The target is an HTH arsR-type domain-containing protein: MQTQDVLGELNDYAGIFKLLGDPTRLHIMAILNLKELCVCELVELLSLSQSNISQHLAKLRSYSLVRERKEAQWIYYSINWERTTLLKEIMGLIRLDKDEIDAIMSFSRKDKCKI

The starting binder is an antibody Fv: VH: EVQLQESGPSLVKPSQTLSLTCSVTGDSITSGFWSWIRKFPGNKLEYMGYIIDEDDTEYHPSLKSRISITRDTSKNQYYLQLNSVTTEDTATYYCASDGTDVWGAGTTVTVSS VL: DIVLTQSPATLSVTPGDSVSLSCRASQSVSNYLHWYQQKSHESPRLLIKYADTLESGIPSRFSGSGSGTDFTLSINSVETEDFGMYFCQQLYTEISTFGGGTKLEIK

Modelled complex:
Amino acid sequence: MQTQDVLGELNDYAGIFKLLGDPTRLHIMAILNLKELCVCELVELLSLSQSNISQHLAKLRSYSLVRERKEAQWIYYSINWERTTLLKEIMGLIRLDKDEIDAIMSFSRKDKCKI
Amino acid sequence: EVQLQESGPSLVKPSQTLSLTCSVTGDSITSGFWSWIRKFPGNKLEYMGYIIDEDDTEYHPSLKSRISITRDTSKNQYYLQLNSVTTEDTATYYCASDGTDVWGAGTTVTVSS
Amino acid sequence: DIVLTQSPATLSVTPGDSVSLSCRASQSVSNYLHWYQQKSHESPRLLIKYADTLESGIPSRFSGSGSGTDFTLSINSVETEDFGMYFCQQLYTEISTFGGGTKLEIK
Repeated sequence: MQTQDVLGELNDYAGIFKLLGDPTRLHIMAILNLKELCVCELVELLSLSQSNISQHLAKLRSYSLVRERKEAQWIYYSINWERTTLLKEIMGLIRLDKDEIDAIMSFSRKDKCKI
Repeated sequence: EVQLQESGPSLVKPSQTLSLTCSVTGDSITSGFWSWIRKFPGNKLEYMGYIIDEDDTEYHPSLKSRISITRDTSKNQYYLQLNSVTTEDTATYYCASDGTDVWGAGTTVTVSS
Repeated sequence: DIVLTQSPATLSVTPGDSVSLSCRASQSVSNYLHWYQQKSHESPRLLIKYADTLESGIPSRFSGSGSGTDFTLSINSVETEDFGMYFCQQLYTEISTFGGGTKLEIK
């Protein structure tokens, strides 16, 4: 392993830590660790504006931490586990409380994404 | 209700630093993200960048070498600093909340000898 | 960089006409597209968010449609207060971009 390869990998890890160091982005990732969701579902779960959530998702997309999947008029987000093995280890340490987990897992797209 | 107000000089000489202040009322700048946008003569709009906090800013690539966006949470204000201005930086400057889609009234800055 | 191309550059109409303004993105921006109106000496006013959602307080004669790369702002029965500049903005990337604008003017 060459010195520049090691420094490049460390710079990449540092970028991931910086992105996940924001409480809102970390919370988005923790929710997505449980379930693939669209933006409207994240807005409802986090009680933040759609502009705020969309900006955080743009930052996560720019670093390839999330993937998009288009289905009809909806765009769903999920964690990009192939980005780095570090991501599985980080997300494995993050715990949401049981009430939040229950709310996320009971969340129905039809019922929650209605206008 | 969120309100934003720009303040600063209306005239800056070439090679100097343009410094603008955005004063925010009705919401805390510690939540959401806070932007600077400018409109050139001829009606072209450019998104200059935003701040979330001191470690989380992003800038337009063409401005990265000379722009800085900072904040003072105790005053509920955020700032634009644009170094080494030229006459092509003459524009109307707006601050904006991207979380509420609210814009300030704008302040016109002319860069001229 | 995502380039937004608005057309036409200028649209001359008589009050009462119905018009459509185009915004085309160089690559998909999903539904992350806003429309703004700006009159002389005013700040931009948000009309449509996320391609098709009418902002509160905006008259229902305004509507938006499209997704991906092709977007349309429609004004049904233009009124005299509607003349001015119209801009689209994409919010898909961290640093958003704006279209060049369409000037809506009286014929």

The site centres on the target helix running from Gln50 to Ser62, flanked by Asp22 and Arg25 and by the strand residues Glu68, Ile75 and Tyr77. Binder residues are marked VH or VL, and unmarked residues belong to the target. Numbering is sequential along each chain and follows no antibody scheme. All structures and effects here are computed predictions, plausible but untested by experiment.

Q: VH Phe33 rests against Gln55, and VH Asp98 grazes Ser51. What does VH F33Y + D98F do?

A: Predicted affinity falls sharply from that of the starting design. The mutant has no reliable pose, so the added hydroxyl and the new aromatic ring cannot be judged separately.

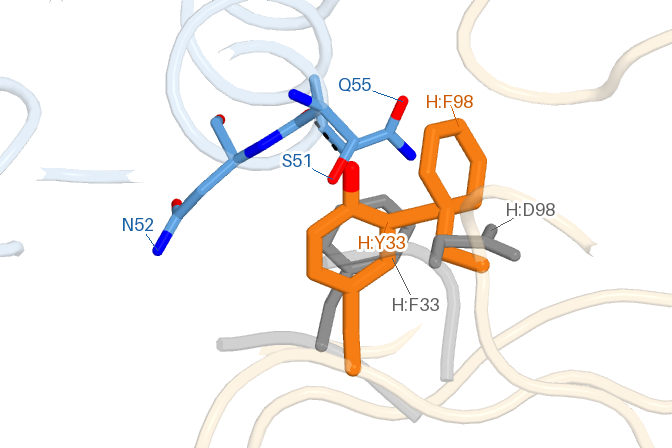
VH F33Y + D98F near Ser51, Asn52 and Gln55, with old side chains gray, new ones orange and target residues blue. Dashes in these pictures mark polar contacts in a single prediction; the description keeps to bonds found in a majority of the models.

Q: VH Gly32 lightly touches Asn52, while VL Tyr92 packs against and hydrogen-bonds to Arg61 and Glu68. How does VH G32P + VL Y92F fare?

A: It is predicted to diminish binding greatly, and no dependable complex emerges. Proline may restrict the backbone of CDR-H1, though the mutant also lacks the tyrosine hydroxyl.

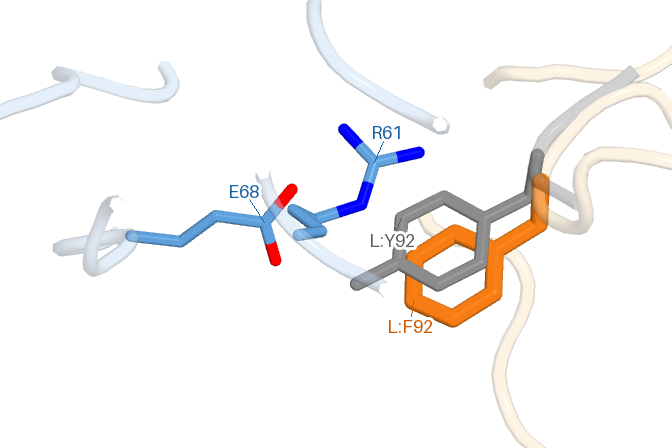
VL Y92F laid onto the earlier design's pose, beside Arg61 and Glu68.

Q: VH Glu58 brushes Lys59, and VL Ser30 brushes Ile75. What follows from VH E58I + VL S30Y?

A: Predicted affinity is much lower, and the binder's placement is uncertain. Losing an acid near Lys59 or crowding Ile75 could be responsible, but such faint original contacts explain little.

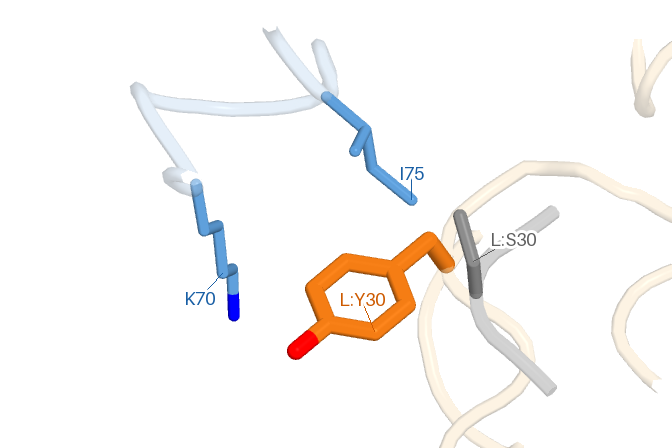
VL S30Y with Lys70 and Ile75.

Q: VH Asp56 forms salt bridges with Arg25 and Lys59, close to the like-charged Asp22. VL Tyr50 lies against Gln50 and hydrogen-bonds to Ser51. What about VH D56L + VL Y50F?

A: The pair is predicted to destabilize the complex severely, leaving no clear pose. Both edits remove polar groups that bond to the target, so either could contribute.

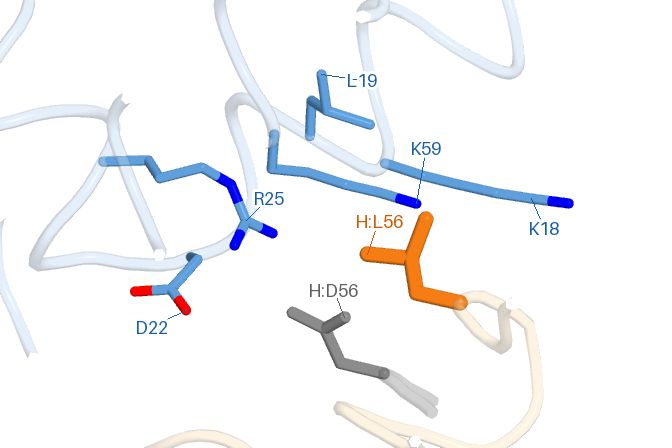
VH D56L among Lys18, Asp22, Arg25 and Lys59.

Q: VL Glu94 sits against Ala58, pairs with Lys59, and hydrogen-bonds to Ser62 and, through its backbone, Gln55. What does VL E94W do?

A: Predicted affinity decreases steeply, and the new contacts cannot be trusted. Tryptophan is probably too bulky for this spot on the helix, and it also gives up the salt bridge.

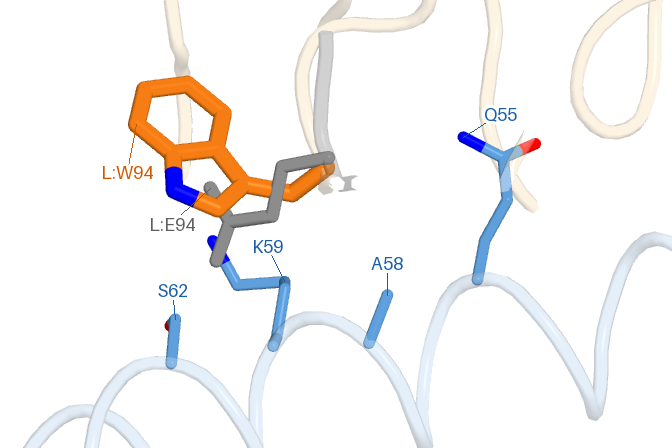
VL E94W with Gln55, Ala58, Lys59 and Ser62.

Q: What happens with VH D56W, which replaces the aspartate that bridges Arg25 and Lys59?

A: Predicted affinity is far lower, with no settled binding mode. A large, neutral ring seems a poor partner for two positive side chains.

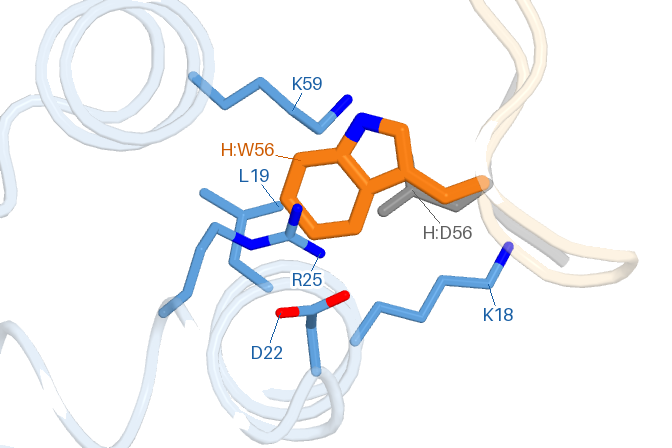
VH D56W laid onto the earlier design's pose, near Asp22, Arg25 and Lys59.

Q: VH Gly32, VH Asp98 and VL Ser30 make only glancing contact with Asn52, Ser51 and Ile75, respectively. How does VH G32N + VH D98N + VL S30L compare?

A: Predicted affinity falls. VH Asn32 still hardly reaches Asn52, VH Asn98 bonds to the Ser51 backbone and meets Gln55, and VL Leu30 packs against Glu68 and Ile75. Some packing appears elsewhere, but VH Tyr50 loses its hydrogen bond to Gln55. The contacts, mostly gains, do not explain the decline.

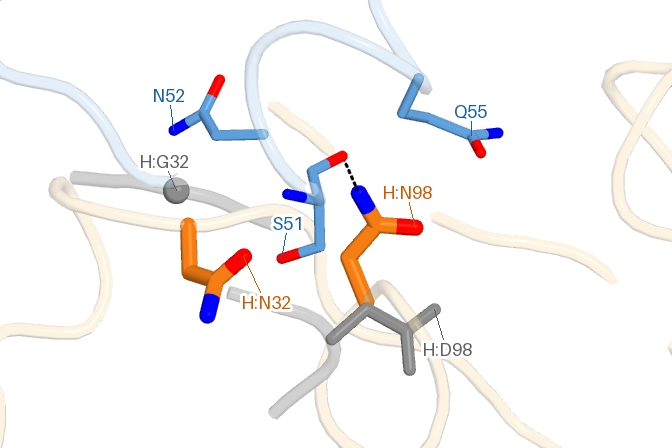
VH G32N + D98N with Ser51, Asn52 and Gln55.

Q: VH Asp55 has no steady partner, VH Asp98 skims Ser51, and VL Tyr92 holds Arg61 and Glu68. What comes of VH D55E + VH D98N + VL Y92K?

A: This mutant is predicted to diminish binding drastically and cannot be placed with confidence. Trading a ring for a positive charge beside Arg61 is a plausible cause, though that edit is not isolated.

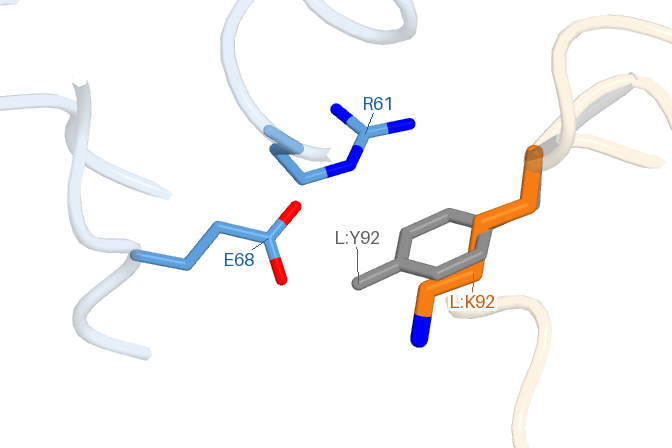
VL Y92K laid onto the earlier design's pose, with Arg61 and Glu68.

Q: VH D56Q puts a neutral amide in place of the acid facing Arg25 and Lys59. What is the effect?

A: Predicted affinity falls a long way, again without a credible pose. Glutamine is polar and modest in size, yet it fares like the leucine and tryptophan mutants, which suggests that this position needs its negative charge.

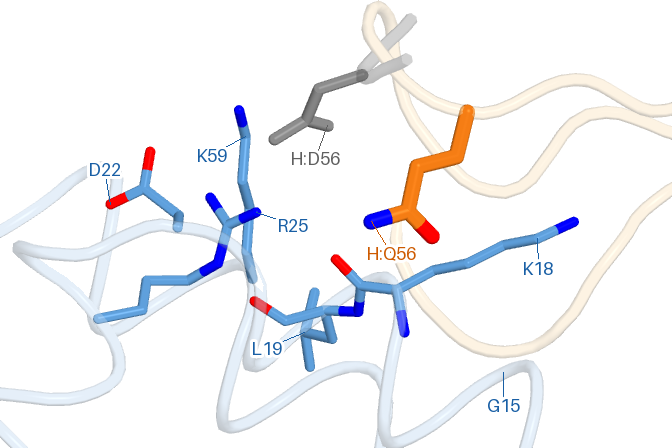
VH D56Q with Lys18, Asp22, Arg25 and Lys59.

Q: VL Ser30 only just reaches Ile75. What does VL S30L do alone?

A: Predicted affinity rises, and this mutant replaces the starting design as the running best. VL Leu30 packs against Glu68 and Ile75, probably covering nonpolar surface that serine leaves exposed. VH Phe33 gains packing with His56 and Lys59, and VH Ile52 with Lys59, while VH Tyr50 and VL Glu94 lose hydrogen bonds to Gln55. The earlier decline with this leucine therefore seems due to one or both accompanying asparagines.

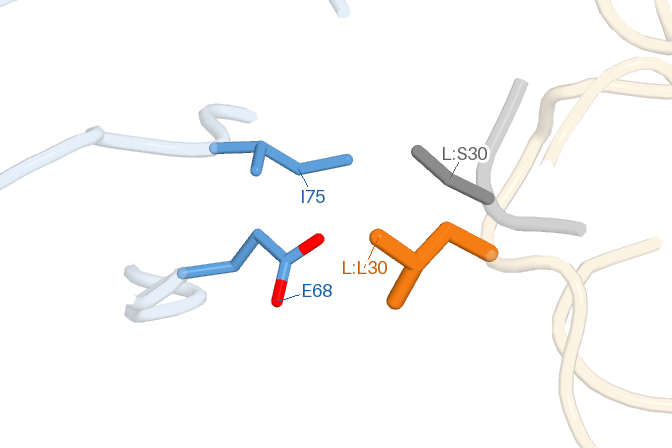
VL S30L with Glu68 and Ile75.

Q: VH Tyr50 now bonds to and leans on Lys59, VL Leu30 covers Glu68 and Ile75, and VL Tyr92 engages Arg61 and Glu68. What about VH Y50D + VL L30Q + VL Y92E?

A: These edits are predicted to destabilize the complex greatly, and the pose becomes unreliable. Each exchanges a packing surface for a more polar group, and VL Glu92 may also repel Glu68.

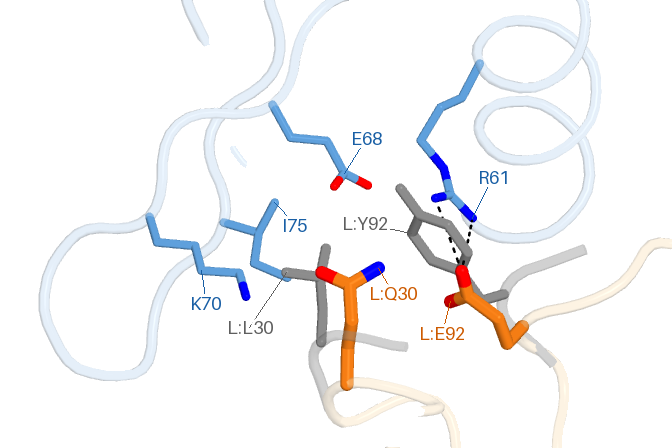
VL L30Q + Y92E with Arg61, Glu68, Lys70 and Ile75.

Q: VH Ile52 rests on Lys59, and VH Asp53 sits near the negative Asp22. How does VH I52E + D53H fare?

A: Predicted affinity increases, and both edits join the running best. VH Glu52 keeps the packing and forms salt bridges with Arg25 and Lys59, although it is itself near Asp22. VH His53 lies against Asp22 and Pro23. VH Asp56 trades Arg25 for Lys18 and is no longer close to Asp22. Better charge matching across CDR-H2 is the likely reason, with the credit belonging to the pair.

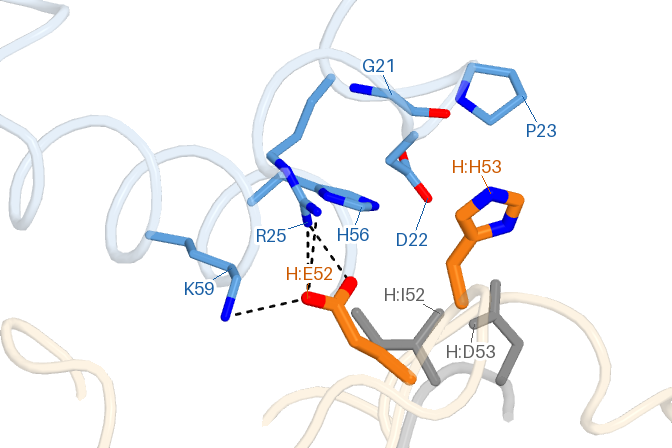
VH I52E + D53H with Asp22, Pro23, Arg25 and Lys59.

Q: VL Tyr50 now packs against and hydrogen-bonds to Gln50 and Ser54, and VL Thr53 touches Ile115. What does VL Y50F + T53I do?

A: Predicted affinity is about the same, and neither edit is kept. VL Phe50 retains the packing without the hydrogen bonds, VL Ile53 merely grazes Gln50, and CDR-L1 loses some contact with Glu68 and Ile75. The ring at VL position 50 appears to matter more than its hydroxyl.

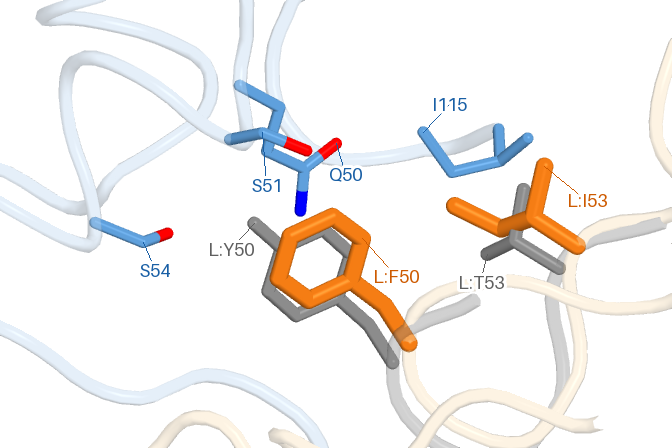
VL Y50F + T53I with Gln50, Ser51, Ser54 and Ile115.

Q: VL Tyr92 lies against Arg61 and Glu68, bonding to the first through its backbone and the second through its hydroxyl. What does VL Y92F do by itself?

A: Predicted affinity is essentially unchanged, so the running best keeps tyrosine. VL Phe92 loses Glu68 but preserves both interactions with Arg61. The hydroxyl looks dispensable, which points to proline as the trouble in VH G32P + VL Y92F, although the background has since changed.

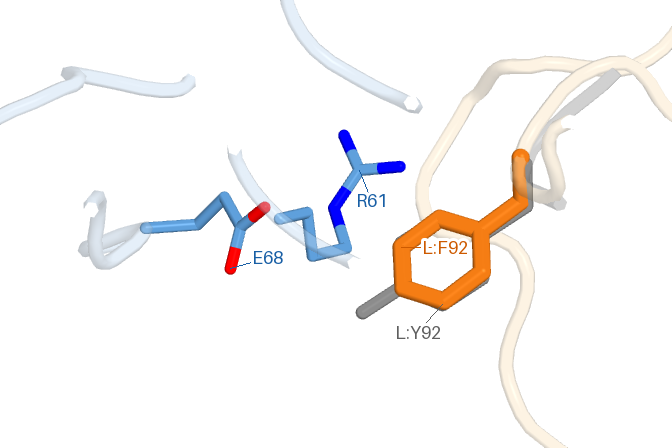
VL Y92F with Arg61 and Glu68.

Q: VH Glu52 pairs with Arg25 and Lys59, VH Asp98 now hydrogen-bonds to Asn52, and VL Tyr92 contacts Arg61 and Glu68. What follows from VH E52F + VH D98N + VL Y92D?

A: Predicted affinity is much lower, and no convincing pose remains. Losing the salt bridges and the ring against Arg61 could each be costly, but their shares cannot be separated.

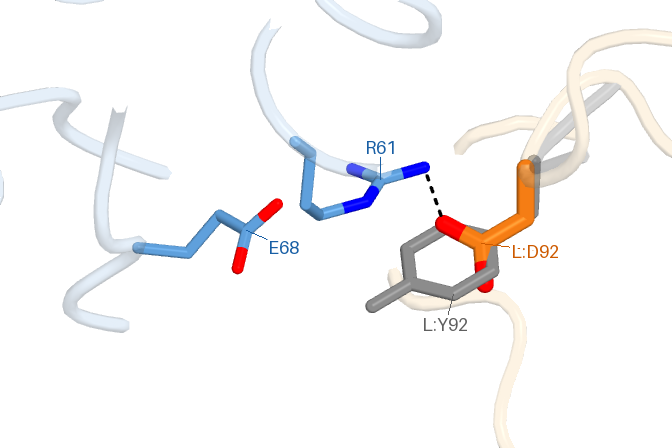
VL Y92D with Arg61 and Glu68.

Q: VH Gly99 scarcely meets Gln55, VL Leu30 packs against Glu68 and Ile75, and VL Glu94 bonds to Lys59 and Ser62. How does VH G99F + VL L30V + VL E94T compare?

A: It is predicted to boost binding and becomes the running best. VH Phe99 lies across Ser54 and Gln55, with a backbone hydrogen bond to Gln55. VL Val30 keeps only Ile75, while VL Thr94 fits against Ala58 and Lys59 without the old salt bridge or the bond to Ser62. VH Tyr50 gains packing with Lys59, and VH Asp101 exchanges its hydrogen bond to Ser51 for packing. The new ring on the helix may outweigh the losses, though no mutant tests it alone.

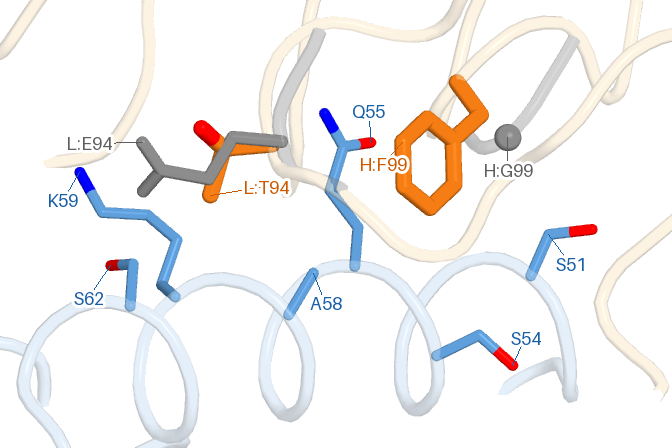
VH G99F + VL E94T with Ser54, Gln55, Ala58, Lys59 and Ser62.

Q: VH Phe33 contacts Gln55, His56 and Lys59, VH Asp98 touches Ser51 and bonds to Asn52, and VH Asp101 rests on Ser51. What about VH F33Y + D98H + D101E?

A: Predicted affinity decreases, and the edits are dropped. VH Tyr33 hydrogen-bonds to Arg25 and His56, VH Glu101 to Ser49, and VH His53 to the Gly21 backbone. However, VH His98 lacks the bond to Asn52, and VH positions 33, 50 and 52 all stop packing against Lys59. The added hydrogen bonds may not repay those losses.

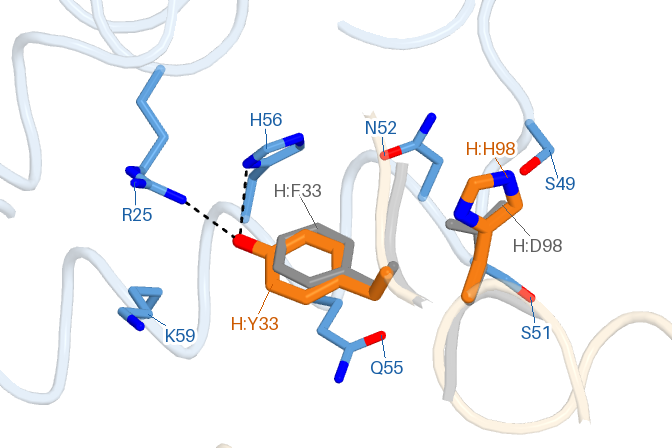
VH F33Y + D98H with Arg25, Ser51, Asn52, Gln55, His56 and Lys59.

The best design overall carries VH I52E + D53H + G99F and VL S30V + E94T, and its predicted affinity is far higher than the starting design's, with a confidently modelled interface. Its sequence is: VH: EVQLQESGPSLVKPSQTLSLTCSVTGDSITSGFWSWIRKFPGNKLEYMGYIEHEDDTEYHPSLKSRISITRDTSKNQYYLQLNSVTTEDTATYYCASDFTDVWGAGTTVTVSS VL: DIVLTQSPATLSVTPGDSVSLSCRASQSVVNYLHWYQQKSHESPRLLIKYADTLESGIPSRFSGSGSGTDFTLSINSVETEDFGMYFCQQLYTTISTFGGGTKLEIK

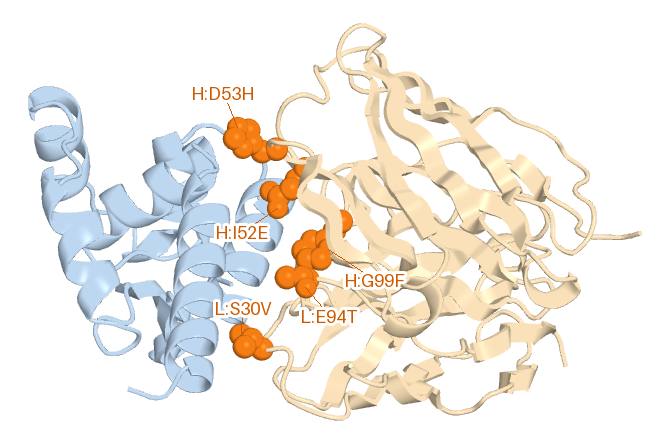
The whole final complex, with the target pale blue, the binder pale orange and side chains that differ from the start as orange spheres.

The predictions favor a binder that meets the target's basic patch with acids and covers its central helix with aromatic rings. VH Glu52 and VH Asp56 together engage Lys18, Arg25 and Lys59, while VH His53 takes the place of an acid beside Asp22. VH Phe33, VH Tyr50 and VH Phe99 pack along the stretch from Ser54 to Lys59. The light chain does best with an aliphatic residue at VL position 30 against Ile75, and with rings at VL positions 50 and 92, whose hydroxyls seem optional. A compact threonine serves at VL position 94.

The predictions disfavor removing the charge of VH Asp56 and putting a residue as bulky as tryptophan at VL position 94. Charged replacements for VL Tyr92 and substitutions of VH Asp98 also accompany lower predicted affinity, though only alongside other edits. Extra hydrogen bonds are no assurance of a predicted gain, particularly when packing around Lys59 is lost.